# Mutating a minibinder against the chaperone SecB

The target was the protein-export chaperone SecB from Staphylococcus delphini.

Target sequence: MDIVMNFQSFRLMNVELNTVNQEKDENDKTSLRVNAGTTEINEEGVGQLELEINIAEKENEYLRDIKVKVLGIFEFPNIENNQGYDLDEILKVNGTAILFPYIRTLISSLTSFDDSTEHVLLPAINVKSMFE

Starting binder sequence: MSLKDVIKENGVPFYYPEDGKLVEAKSPLYYEETEDGVYFYYGHGIVLRVDENNIIYILKKEDLQ

The predicted pose of the binder on its target:
């Protein structure tokens, strides 16, 4: 049975960008963390995905931490025909894949304000592996 | 920006259940614009039809004829 999913809306819940001037740190590596939480899909087939992306990076003598939290609202209108599928996992994984390019664009815009040489581009992702 | 346009410009991986596991379909190989939406053709026989209302139909190519 085919799955029908409606990407109803999304909302930026939180954006933080903090830069501090700091000397070398023994663990001054770039890191990317993705955290996703879902609600149960209700009787109307509506579920929500909250996606939080955290980037920590060092550029020259500066540490820059970026946190972005987005809420996505998805609907599975034929929920009775989707029995037997793990819709919560489908919501989590496909919802993240859908939201990611939107978040990538936001982060790119935020980091390109500085007159430094590079802005952050979120990489191409294997969404399933990020949660394993 | 509409989801069909986001996928056209960026490519989006999609995950389809098969034998109790999610199978990754990376970026679309090609797409076709129609009156009822854009059909994104992925590897592994997976097709996404995305319309202007962001409704996503996750299909198998064999079911389209």
């Amino acid at each position: 049975m085919d799955i029908v999913m409606n990407f109803q809306s999304f909302r930026l819940m939180n954006v933080e960008l903090n830069t501090v001037n700091q000397e070398k740190d023994e663990n001054d590596k770039t890191s990317l963390r993705v955290n996703a939480g879902t609600t149960e899909i209700n009787e109307e087939g509506v579920g929500q995905l909250e996606l939080e992306i955290n980037i920590a990076e060092k550029e020259n003598e500066y540490l820059r931490d970026i946190k972005v939290k987005v809420l996505g609202i998805f609907e599975f209108p034929n929920i009775e025909n989707n029995q037997g599928y793990d819709l919560d996992e489908i919501l989590k994984v496909n919802g993240t894949a859908i939201l990611f390019p939107y978040i990538r664009t936001l982060i790119s815009s935020l980091t390109s304000f500085d007159d430094s040489t590079e802005h952050v581009l979120l990489p191409a992702i294997n969404v399933k592996s990020m949660f394993e | 920006m509409s989801l069909k346009d986001v996928i056209k410009e960026n490519g989006v991986p999609f995950y389809y259940p098969e034998d109790g596991k999610l199978v990754e379909a990376k970026s679309p190989l090609y797409y076709e614009e129609t009156e009822d939406g854009v059909y994104f053709y992925y590897g592994h026989g997976i097709v996404l039809r995305v319309d202007e209302n962001n409704i996503i139909y996750i299909l198998k190519k064999e079911d389209l004829q």

All structures and binding effects described here were predicted by computation, not measured in a laboratory.

## Candidate 1: V6L

Predicted affinity for V6L was severely compromised relative to the starting design. In the binder's first helix, V6 had rested against target P101 and Y102. With leucine there, the binder could not be placed reliably on the target. Leucine is also hydrophobic but reaches farther, so the space beside those two rings may have been too tight. The starting design remained the incumbent, the best so far.

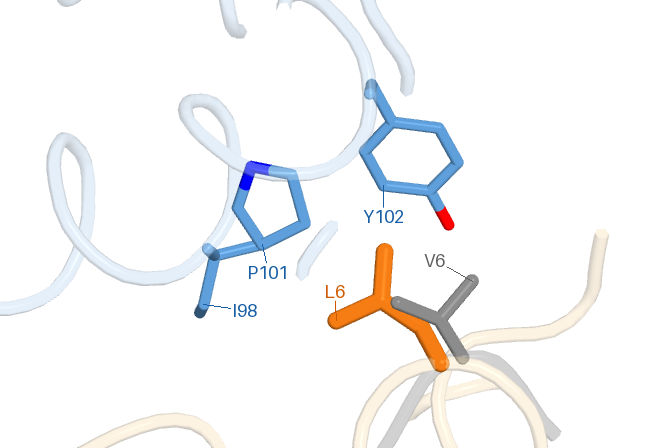
V6L beside target I98, P101 and Y102, with the old side chain in gray, the new one in orange and target residues in blue. Throughout, dashed lines are the polar contacts of just the one model drawn; a bond that most other predictions lack is treated as absent in the text.

## Candidate 2: L59R

The L59R variant looked like a better binder than the incumbent in the predictions. L59, in the binder's sixth strand, had made no consistent contact with the target. Arginine lay against target D2 and formed a salt bridge with it, suggesting that a long, positive side chain could exploit an acidic group that leucine had left unused. L59R was carried forward.

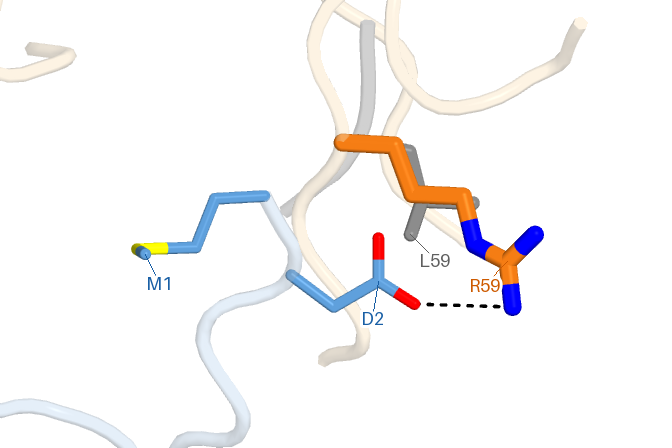
L59R with target M1 and D2.

## Candidate 3: E24F

The computed effect of E24F on binding was strongly negative. E24, in the binder's second strand, had formed a hydrogen bond with target N126, whereas the variant had no dependable binding arrangement. A phenyl ring cannot replace a carboxylate as a partner for the asparagine amide, which may have contributed. The mutation was dropped.

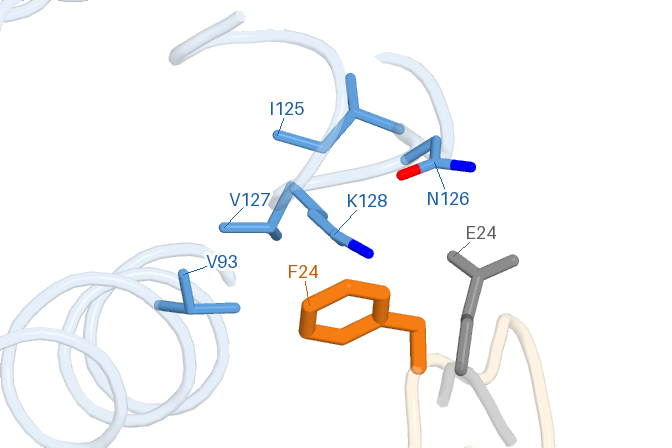
E24F laid onto the earlier design's pose, with target V93, I125, N126, V127 and K128.

## Candidate 4: F14Y

With F14Y, predicted binding weakened sharply. Both the old and new rings, in the binder's first strand, lay against target N94, and binder P17 even gained a contact with target M1. These contacts did not explain why an added hydroxyl cost so much. F14 stayed.

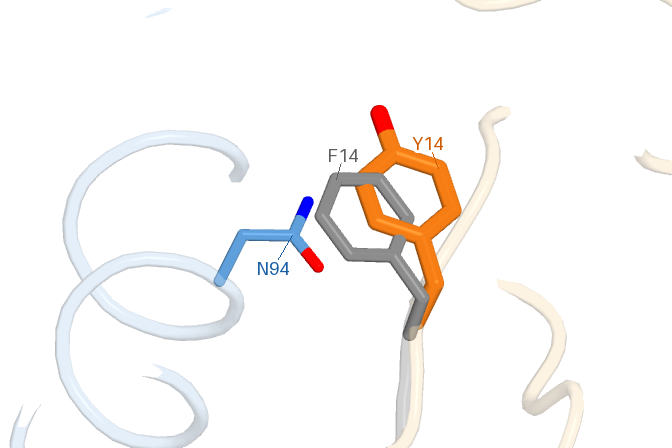
F14Y beside target N94.

## Candidate 5: D63R

When D63R was tried, binding to the target dropped, according to the model. The mutation reversed a charge in a binder loop, but neither aspartate nor arginine engaged the target consistently, so direct contacts offered no explanation. The incumbent still carried L59R alone.

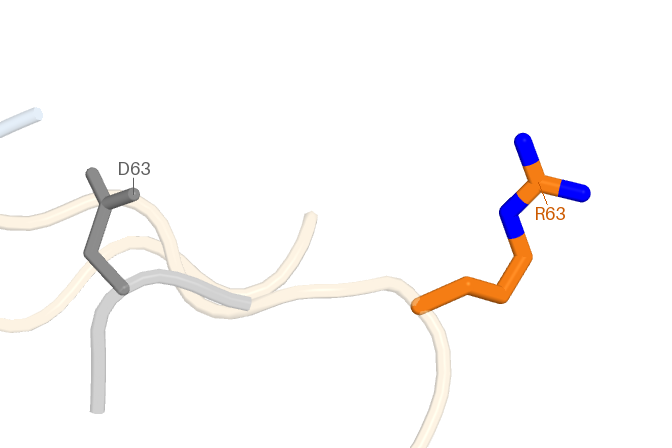
D63R with the old binder laid onto the new pose and no target residue close enough to draw.

## Candidate 6: I55R

For the I55R variant, binding was expected to be stronger than the incumbent's. I55, in the binder's sixth strand, had leaned on target N6. Arginine kept that contact, added a hydrogen bond to N6 and also reached target V4. Its long carbon stem and polar tip plausibly suited a strand surface offering both a valine and an amide. The incumbent became I55R/L59R.

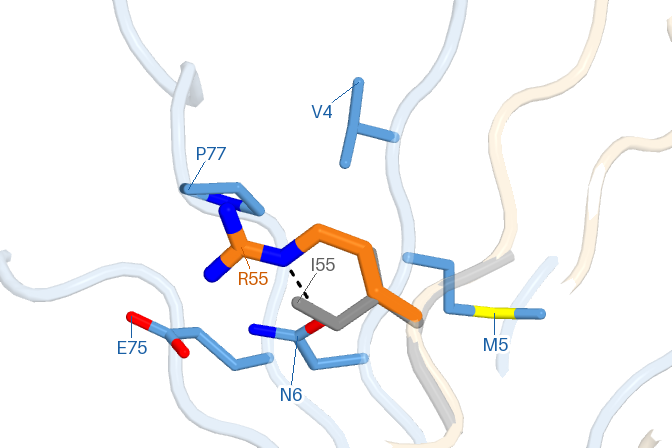
I55R with target V4, M5, N6, E75 and P77.

## Candidate 7: E24L

E24L fell into the compromised class for predicted affinity. Leucine in the binder's second strand only grazed target N126, giving up glutamate's hydrogen bond. Elsewhere, binder V12 gained contact with target P101, and binder Y15 gained hydrogen bonds to target N126 and the backbone of K128, but these evidently did not compensate. Both hydrophobic replacements had now fared badly, suggesting a preference for a polar partner opposite N126. E24 was retained.

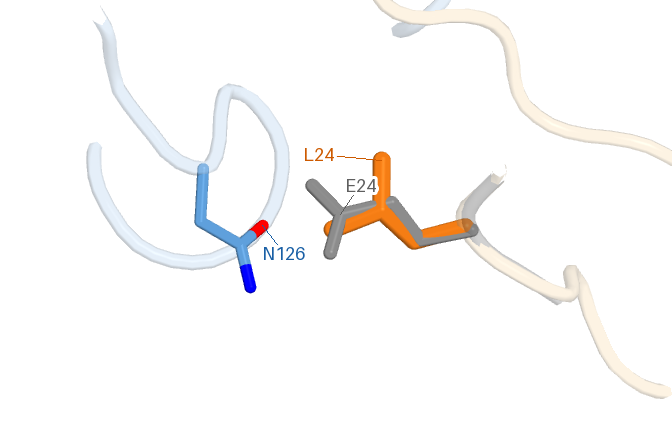
E24L beside target N126.

## Candidate 8: Y15F

As modelled, the Y15F variant looked like neither a better nor a worse binder than the incumbent. In the binder's first strand, phenylalanine preserved tyrosine's contacts with target V93, N94, V127 and K128, along with the hydrogen bond from its own backbone to N94. Removing the hydroxyl eliminated a hydrogen bond to the backbone of V127, and the salt bridge between binder R59 and target D2 also disappeared. The ring therefore seemed to matter more than the hydroxyl. The incumbent kept Y15.

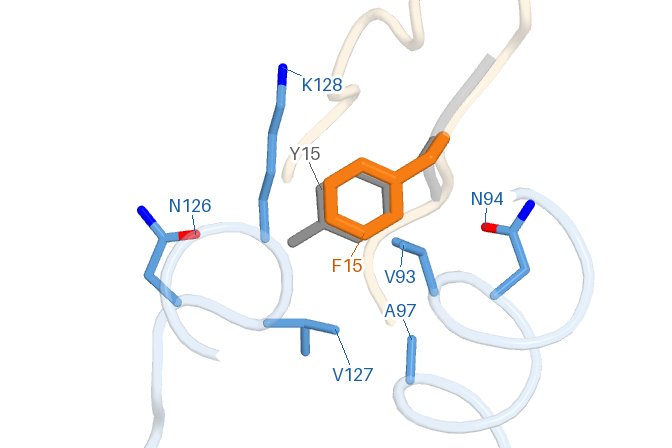
Y15F among target V93, N94, A97, N126, V127 and K128.

## Candidate 9: N10I

N10I had a large negative effect on predicted binding. N10, in the binder's first helix, had sat against target P101 and formed a hydrogen bond with R104. Isoleucine only brushed these residues. The likely cost was the missing amide, which can accept a hydrogen bond from arginine, together with a looser fit against the proline. The mutation was discarded.

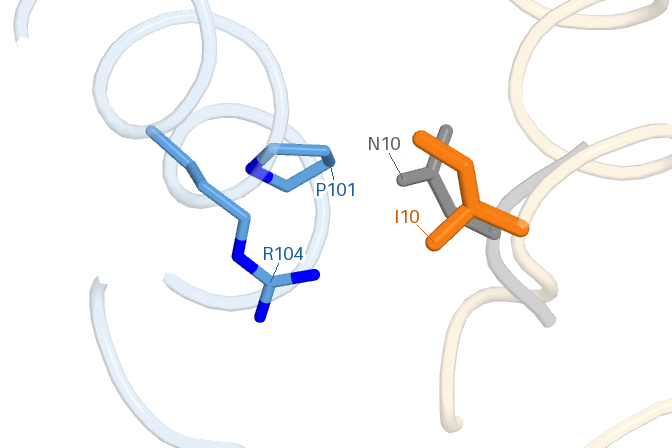
N10I with target P101 and R104.

## Candidate 10: N54L

With N54L, modelled binding became much weaker. N54, in the binder's sixth strand, had touched target F7 and paired with it through a hydrogen bond between their backbones. The variant gave no trustworthy complex. Leucine has the same backbone groups, so asparagine may have supported the local shape needed for strand pairing. N54 remained.

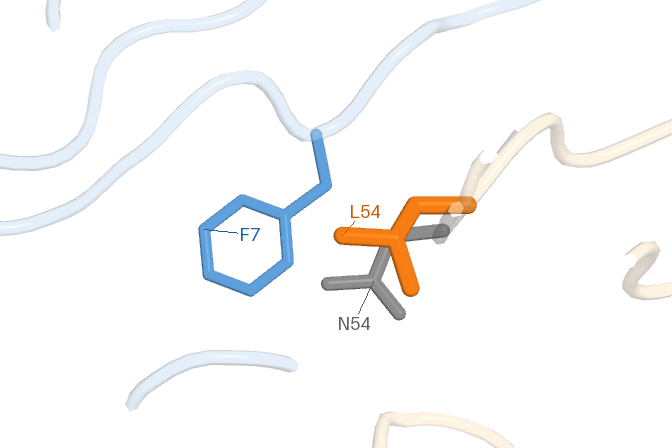
N54L beside target F7.

## Candidate 11: L3E

L3E was tried, and binding to the target fell steeply in the model. L3, in the binder's first helix, had nestled against target F7 and I98, but with glutamate the binder's placement became uncertain. Pressing a charged group onto that hydrophobic patch would mean shedding water without gaining a polar partner, a plausible reason for the loss. The incumbent stood.

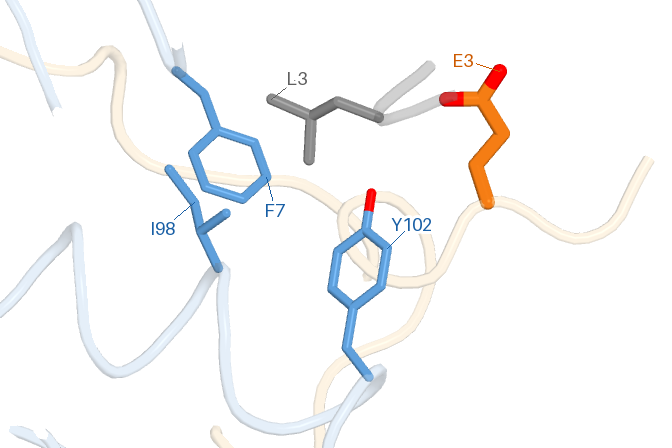
L3E laid onto the earlier design's pose, with target F7, I98 and Y102.

## Candidate 12: V6F

For the V6F variant, expected binding was far weaker than the incumbent's. Where valine in the binder's first helix had met target P101 and Y102, phenylalanine left no reliable docking arrangement. This echoed V6L and supported the inference that the position had little room for a larger side chain. V6 was kept.

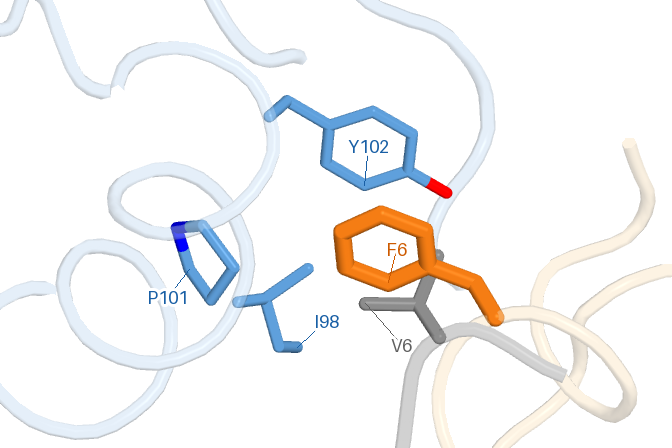
V6F with target I98, P101 and Y102.

## Candidate 13: L22M

Predicted affinity for L22M was essentially unaltered. L22, in the binder's second strand, had contacted target E89, V93 and K128, with a hydrogen bond from its backbone to K128. Methionine exchanged V93 for target I90 and preserved the rest. A flexible hydrophobic chain of similar size apparently made an even trade, and the mutation was not adopted.

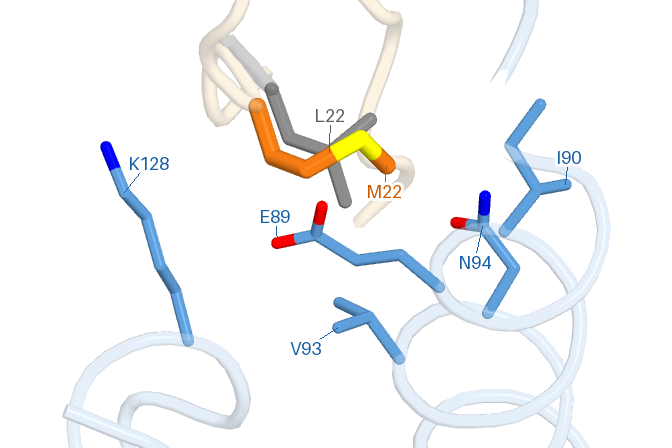
L22M among target E89, I90, V93, N94 and K128.

## Candidate 14: P13I

The P13I variant looked like a much worse binder than the incumbent in the calculations. P13, in the binder loop just before the first strand, had only skimmed target A97, and isoleucine made similarly faint contact with A97 and I125. Such marginal contacts did not account for the loss. Proline restricts the backbone, so it may have helped position binder F14 and Y15. It stayed in place.

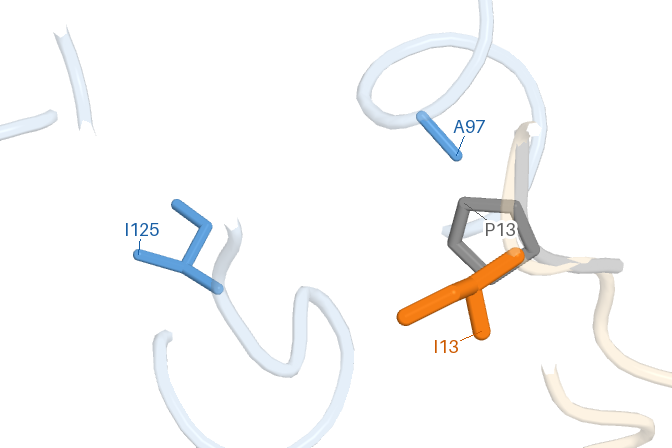
P13I with target A97 and I125.

## Candidate 15: L22H

The predicted effect of L22H on binding was heavily negative. Histidine in the binder's second strand touched only target E89, losing leucine's contacts with V93 and K128 and the backbone hydrogen bond to K128. Since methionine had been tolerated, the site seemed to suit a pliable nonpolar chain better than a rigid polar ring. L22 was retained.

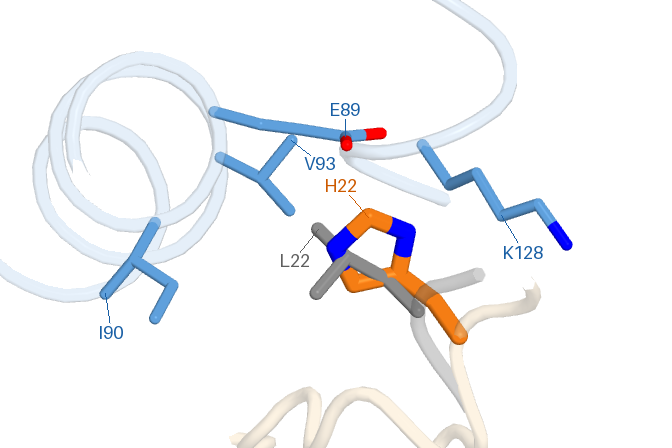
L22H with target E89, I90, V93 and K128.

## Candidate 16: I58V

With I58V, computed binding improved. In the binder's sixth strand, both residues rested against target I3 and shared a backbone hydrogen bond with it, so the contacts left the gain unexplained. Valine is one carbon smaller but keeps the branching that favors strands, and it may simply have fitted more comfortably. I58V was carried forward.

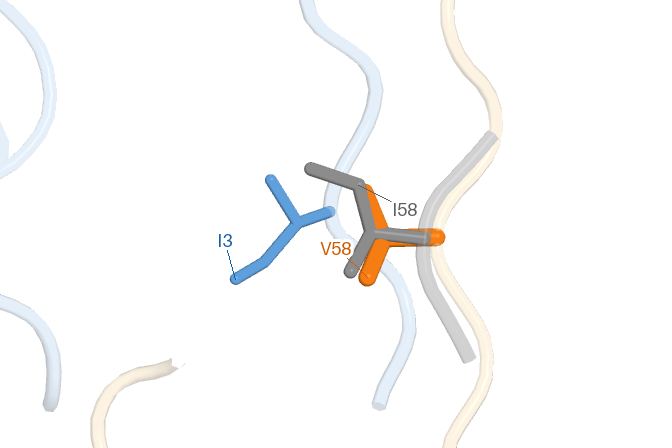
I58V beside target I3.

## The final design: I55R/I58V/L59R

The best design overall was I55R/I58V/L59R, with all three mutations in the binder's sixth strand. It was predicted to bind far better than the starting design, and its interface was modelled with confidence.

Final binder sequence: MSLKDVIKENGVPFYYPEDGKLVEAKSPLYYEETEDGVYFYYGHGIVLRVDENNRIYVRKKEDLQ

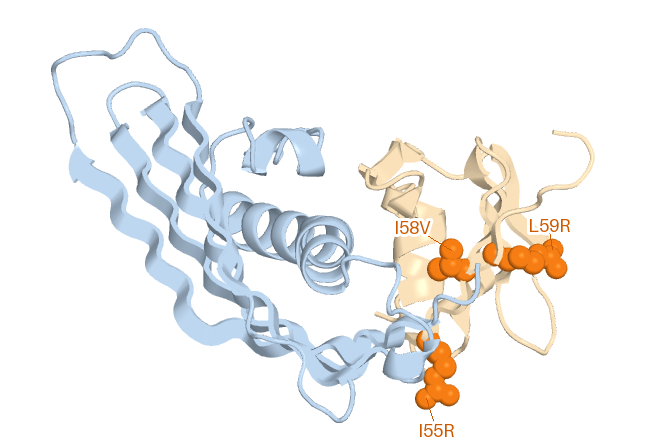
The whole final complex, with the target in pale blue, the binder in pale orange and the I55R/I58V/L59R side chains as orange spheres.

## What the predictions favored for SecB

The predictions favored a binder strand running along the target's N-terminal segment, with the backbones of binder N54, I56 and V58 bonded to those of target F7, M5 and I3, respectively. This strand did best with asparagine at 54, valine at 58 and arginine at 55 and 59. The reasons for the arginines' benefit remained tentative: in the final model, R55 touched only target V4, and R59 had no steady target contact.

The binder's first helix called for a hydrophobic residue at 3 against target F7 and I98, a compact one at 6 against P101 and Y102, and a hydrogen-bonding side chain at 10 near R104. Binder F14, Y15, P17 and L22 together covered target E89, I90, V93 and N94, with Y15 and L22 also reaching K128. Either tyrosine or phenylalanine served at binder position 15, and either leucine or methionine at 22, while glutamate was preferred at 24 opposite target N126.

On the binder, the predictions argued against a negative charge at 3, extra bulk at 6, histidine at 22, and hydrophobic replacements for N10, E24 or N54. They also disfavored P13I, F14Y and D63R, three losses that inspecting contacts alone would have missed.